User: The target is a bacterial YdhG-like domain-containing protein: MDISEQVEAYLVGLPEPKQADLRQVHARMLSDFPDSRLWFTDGTNEEGKVVANPNIGYGVFALTYADGSSREFYRVGMSANSSGISVYVLGLDDKTYLSRTYGAEIGKASVTGYCIKFTRLSAIDADVLHAAMSHGMTIDHTA

The starting nanobody, numbered sequentially along its chain, is: QVQLQESGGGLVQAGGSLRLSCAASGNIDDIDEMGWYRQAPGKEREFVAAIYAGVGPLYADSVKGRFTISRDNAKNTVYLQMNSLKPEDTAVYYCASDRGKYWGQGTQVTVSS

Modelled complex:
Amino acid sequence: MDISEQVEAYLVGLPEPKQADLRQVHARMLSDFPDSRLWFTDGTNEEGKVVANPNIGYGVFALTYADGSSREFYRVGMSANSSGISVYVLGLDDKTYLSRTYGAEIGKASVTGYCIKFTRLSAIDADVLHAAMSHGMTIDHTA
Amino acid sequence: QVQLQESGGGLVQAGGSLRLSCAASGNIDDIDEMGWYRQAPGKEREFVAAIYAGVGPLYADSVKGRFTISRDNAKNTVYLQMNSLKPEDTAVYYCASDRGKYWGQGTQVTVSS
Repeated sequence: MDISEQVEAYLVGLPEPKQADLRQVHARMLSDFPDSRLWFTDGTNEEGKVVANPNIGYGVFALTYADGSSREFYRVGMSANSSGISVYVLGLDDKTYLSRTYGAEIGKASVTGYCIKFTRLSAIDADVLHAAMSHGMTIDHTA
Repeated sequence: QVQLQESGGGLVQAGGSLRLSCAASGNIDDIDEMGWYRQAPGKEREFVAAIYAGVGPLYADSVKGRFTISRDNAKNTVYLQMNSLKPEDTAVYYCASDRGKYWGQGTQVTVSS
């Protein structure tokens, strides 16, 4: 299955209203970033064991480790779980950036150094969420 | 400040398994990522595996399919399950947070042939 088919298979398996909320966020990302890389991780290791939640990923950057090596990874991720919807903005150096920039405007969400978590899209400002995701897609990680 | 404490190292025969643990304490609310590095005698420290809370794991190519990283958020502990061990996996294994901001003291893993 290609990545788009894997994402669709994941989305159709989600309960409403969570499925509709994720589809709305996903569609807006595809519309605004049509040339960016799309990822899907089902959360399984190579033995087929579930070790993390599934994630839809957008964009690509080089995630650098302490030994100087780097690996490609997605810039922005989105996942559903039993408690809500999590959006991940990866590669930020300043752990206060998301909260300082979006926390007051976003609505009913928990905002950490890399994660915005909310129960329903209708409980938050979808434009503010998209602005946070768009920031993640455009950060210069090369410096 | 964050303190990291590894455990679970030891001597094992090739083909065997070990499970390493790394417990975090201190200002743990600020930890985004935890991971493992290793340093074999005469070599530079190298990345092994890492995990973000809520985001899937990443592995070095040399350990994919054999090693599994997992995280127990209730215990602030990350684990490295090492299966199908080879003599070349012999190293001191270090736990690290946030790609090397904090480090543990290391635990020795020795794989005999």

Model: Every structure and outcome here is predicted by computation, and none is measured.

User: What does the first step, D32N, do?

Model: It comes out behind in the prediction. In CDR1, D32 forms a salt bridge with target K95 and rests against target Y114. Asparagine keeps the Y114 contact and adds a backbone hydrogen bond there, but losing the charge pair probably costs more.

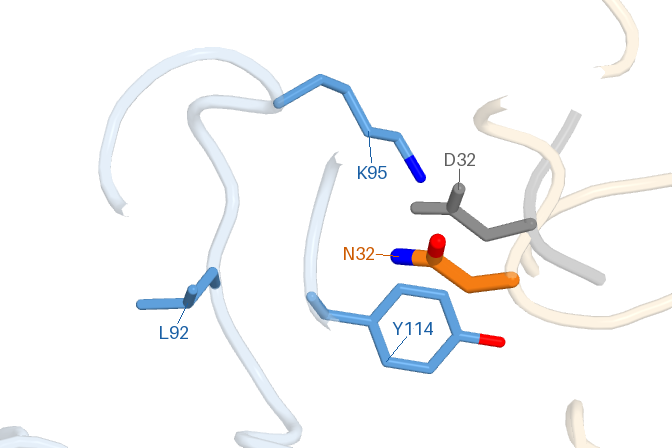
D32N near target L92, K95 and Y114, with the old side chain gray, the new one orange and target residues blue. In every panel, a dashed line is a polar contact in that particular model; the text follows the consensus of the predictions, so the two can differ.

User: What about R99Y?

Model: The prediction puts it behind. R99, in CDR3, lies along target strand residues L63 and Y65 and hydrogen-bonds to the T64 backbone. Tyrosine yields no reliable pose, perhaps because a rigid ring cannot copy arginine's flexible reach.

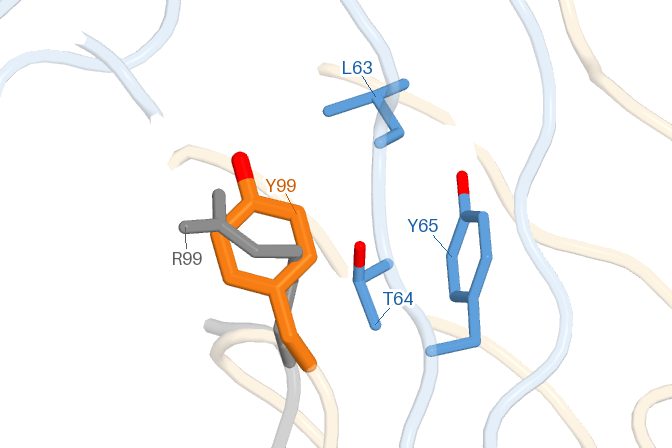
R99Y beside target L63, T64 and Y65.

User: And A53D, G54L and D98T together?

Model: They come out far behind, with no dependable pose. Originally, CDR2 residues A53 and G54 make backbone hydrogen bonds, A53 to target Y114 and G54 to target N55 and Y88, while D98 in CDR3 pairs with target K95. Crowding CDR2 or removing that charge could each be responsible.

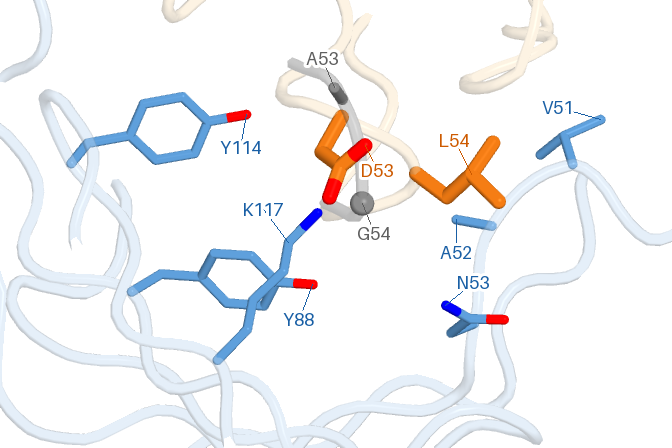
G54L and A53D among target V51, A52, N53, Y88 and Y114.

User: How does Y52S with A53D fare?

Model: This pair also lands far behind, and its placement is uncertain. Y52 in CDR2 only grazes target L63 and Y114. Serine may leave a gap, while aspartate may sit poorly among the target's aromatic rings.

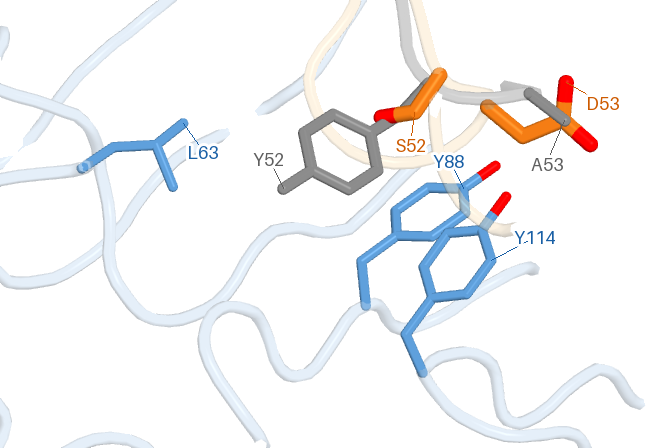
A53D and Y52S, laid onto the earlier pose, near target L63, Y88 and Y114.

User: What happens with D32I?

Model: It falls behind the starting design. Isoleucine touches target K95 and Y114, and binder V55 gains contact with target Y74, but the salt bridge is gone. As with asparagine, that charge seems useful in this background.

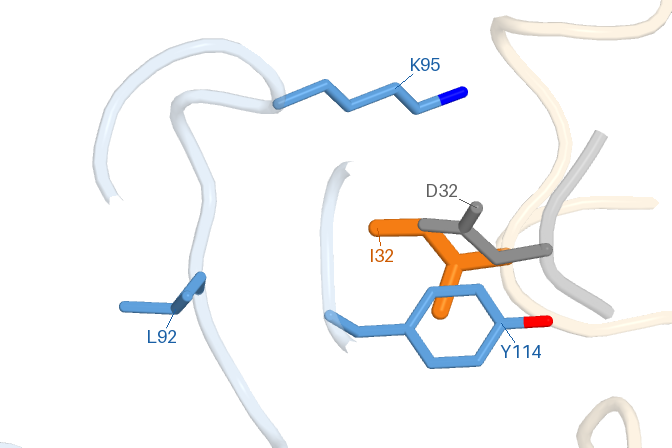
D32I beside target L92, K95 and Y114.

User: And R99L?

Model: Leucine comes out behind. It preserves the packing against target L63 and Y65, but its side chain cannot hydrogen-bond to the T64 backbone. This suggests arginine's polar tip matters alongside its hydrocarbon stem.

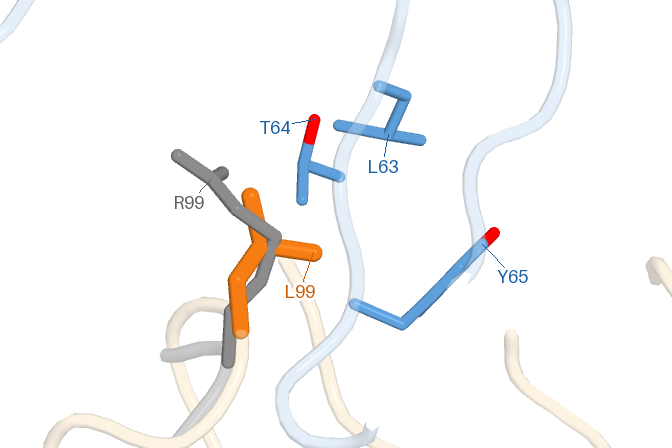
R99L next to target L63, T64 and Y65.

User: What do G56R and R99H do?

Model: Together they trail in the prediction, without a trustworthy pose. G56 in CDR2 skims target A52, F73 and Y74, so arginine may lack room there. Histidine at binder position 99 may be too short to reach target T64.

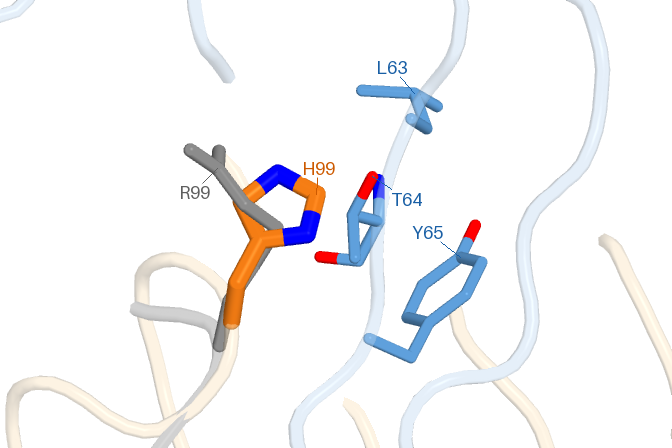
R99H with target L63, T64 and Y65.

User: Suppose R99H comes with G56L and P57D?

Model: That comes out far behind, again with no settled pose. Besides replacing the same glycine and arginine, it puts a charge where CDR2's P57 leans on the target's hydrophobic V51. The effects cannot be separated.

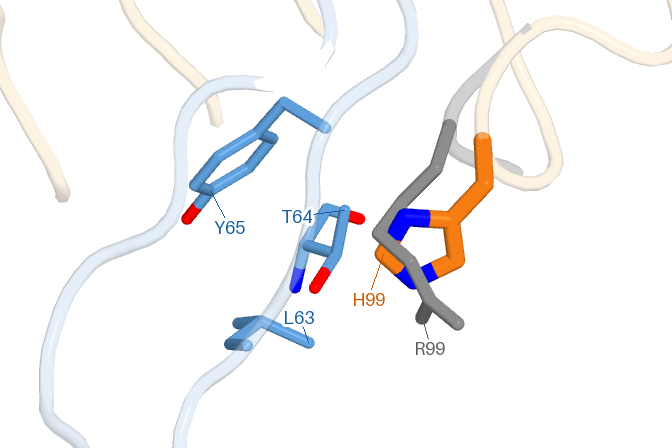
R99H, laid onto the earlier pose, beside target L63, T64 and Y65.

User: What about I28T and A53P?

Model: They come out about level, so the start remains the working design. Position 28 in CDR1 has no lasting target contact with either residue. P53 keeps the backbone hydrogen bond to target Y114 and adds packing there, and binder Y59 gains a backbone bond to target R71. Proline appears tolerated.

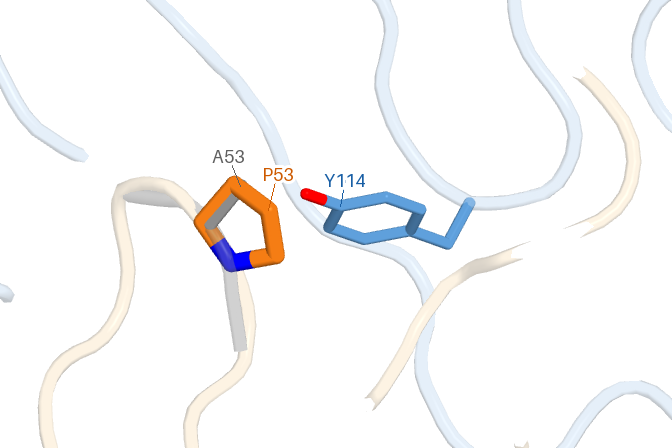
A53P beside target Y114.

User: And Y52F?

Model: It comes out ahead in the prediction and becomes the working design. Where tyrosine merely brushed the target, phenylalanine nestles against target L90 and Y114. Dropping the hydroxyl plausibly suits this hydrophobic patch. Binder E33 also gains a hydrogen bond to target Y65, though binder G54 loses its bond to target Y88.

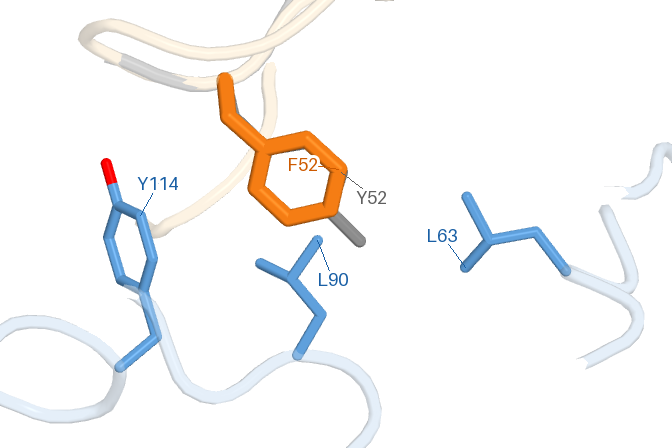
Y52F among target L63, L90 and Y114.

User: From there, what about D32R, F52M and V55A?

Model: The trio falls far behind, and no convincing pose emerges. Arginine brings a positive charge toward target K95, and methionine replaces the ring against target L90 and Y114. Alanine trims V55, which in CDR2 contacts target F73, Y74 and Y88. Any of these could hurt.

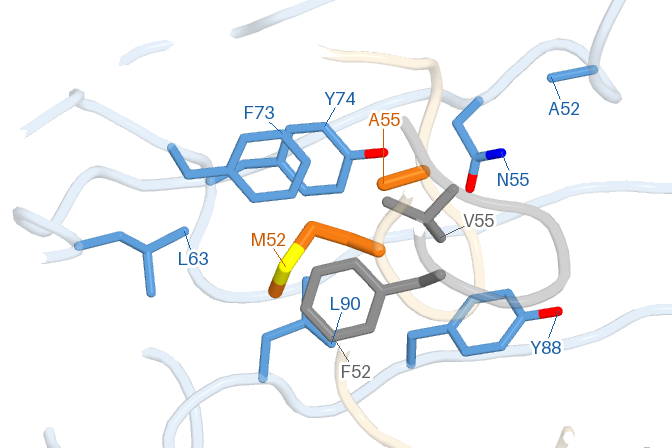
V55A and F52M near target L63, F73, Y74, Y88 and L90.

User: How do D32N, F52I and L58F do?

Model: They come out ahead, and all three enter the working design. N32 gives up its salt bridge but still touches target K95 and Y114, while binder D98 packs against K95. I52 keeps target Y114 but not L90. In CDR2, F58 retains target R71 and F73 and trades Y65 for L63. D32N alone was behind earlier, so its companions may be compensating.

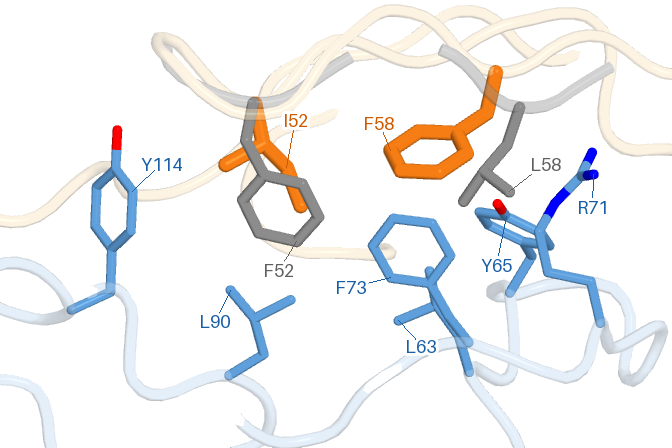
L58F and F52I with target L63, Y65, R71, F73, L90 and Y114.

User: What of D30P, G54F and G100T?

Model: The prediction places them far behind, with no clear pose. D30 in CDR1 and G100 in CDR3 only brush target K95 and A66, respectively. G54 makes a backbone hydrogen bond to target N55, and a bulky ring might block that close approach, though it is not tested alone.

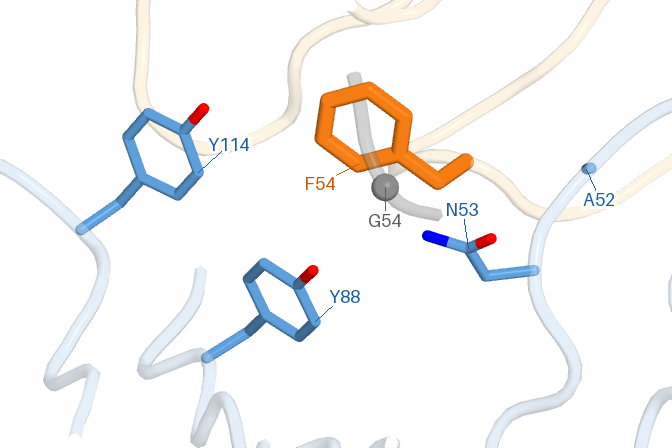
G54F among target A52, N53, Y88 and Y114.

User: And N32Y with I52V?

Model: These come out far behind too, lacking a reliable pose. Both original residues touch target Y114, and N32 also meets target K95. Tyrosine may crowd that loop, or valine may fall short of it.

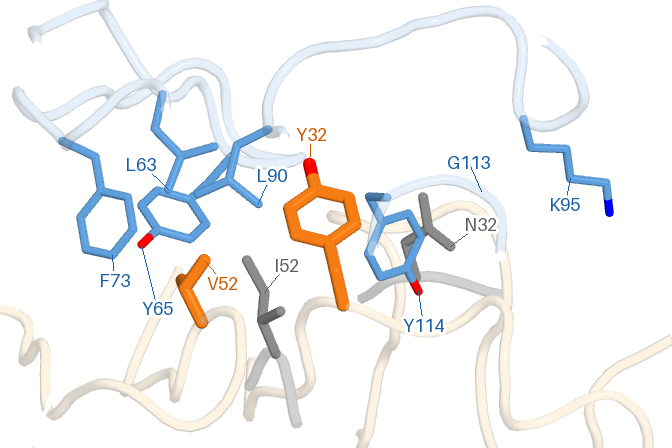
N32Y and I52V near target L90, K95, G113 and Y114.

User: What does F58L do on its own?

Model: It drops far behind the working design. Leucine still meets target R71 and F73 but loses L63. This single reversal shows that the prediction strongly favors phenylalanine in this background, probably because its broad ring covers more of the target's strands.

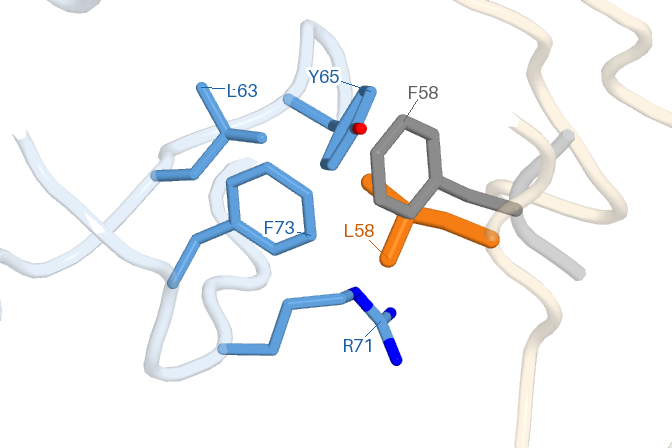
F58L beside target L63, Y65, R71 and F73.

User: How about N32L and F58Q?

Model: They come out far behind. L32 exchanges target K95 for L90 while keeping Y114. Q58 holds only target F73, losing L63 and R71, and binder Y59 loses its backbone bond to R71. New packing elsewhere does not rescue the pair. This fits a need for the ring, although L32 may contribute.

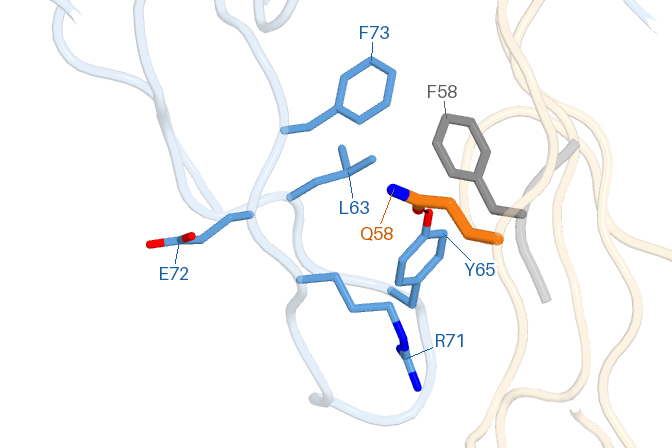
F58Q with target L63, Y65, R71, E72 and F73.

User: What do A53P and P57V give?

Model: This step comes out ahead, and both changes join the working design. P53 keeps the backbone bond to target Y114, while V57 touches target V51 more lightly than proline did. Binder G54 regains its bond to target Y88, and binder V55 adds packing on Y114. Moving the proline may reshape CDR2 favorably, but neither change can claim sole credit.

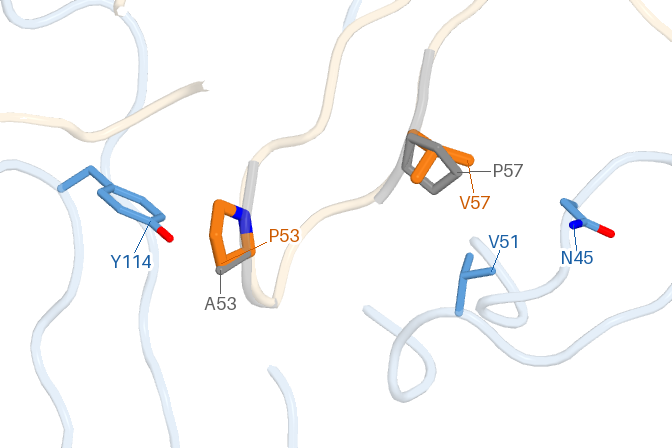
A53P and P57V near target N45, V51 and Y114.

User: And N32I, P53L and V55L?

Model: They come out far behind in the prediction. I32 keeps target Y114 but loses K95 and G113. L53 loses the backbone bond to Y114, and L55 keeps target F73 and gains Y74 but leaves Y88, L90 and Y114. Binder G54 also loses its bond to target N55. The larger side chains may push CDR2 out of place.

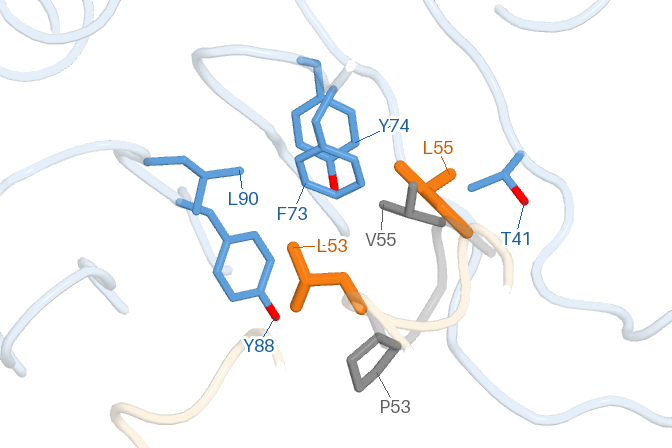
V55L and P53L, with the old binder laid onto the new pose, near target F73, Y74, Y88 and L90.

User: Which design is best overall?

Model: The one carrying D32N, Y52I, A53P, P57V and L58F comes out far ahead of the start, with a confidently predicted interface: QVQLQESGGGLVQAGGSLRLSCAASGNIDDINEMGWYRQAPGKEREFVAAIIPGVGVFYADSVKGRFTISRDNAKNTVYLQMNSLKPEDTAVYYCASDRGKYWGQGTQVTVSS

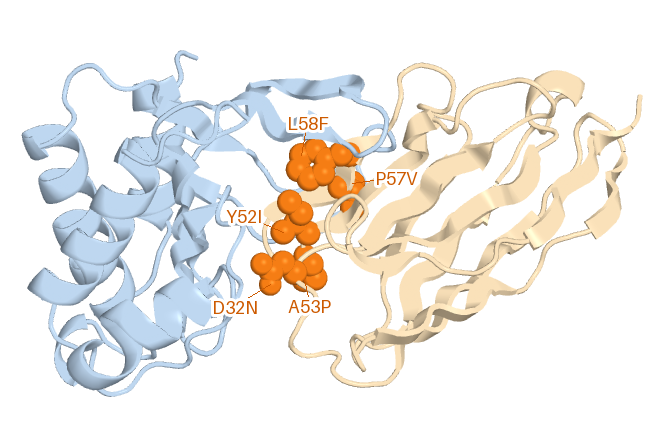
The final complex, with the target pale blue, the binder pale orange and side chains that differ from the start as orange spheres.

User: What does this target want from a binder?

Model: The predictions favor a compact, largely hydrophobic CDR2. Its best-supported feature is phenylalanine at 58, against target R71 and F73. Position 52 suits phenylalanine or isoleucine beside target Y114. Alanine or proline at 53 and glycine at 54 allow backbone bonds to target Y114, N55 and Y88, while valine at 55 fits among target F73, Y88 and L90.

In CDR3, they favor arginine at 99, combining packing with a hydrogen bond to target T64. Target K95 keeps an acidic partner in binder D98, and binder position 32 takes aspartate or, in the later background, asparagine. Framework Y37, F47 and W103 cover target Y65 and A66, though no step tests them.

The predictions argue against replacing binder R99 or F58. They also disfavor larger side chains at 54 and 56, and aspartate or leucine at 53, though those appear only in combination with other changes.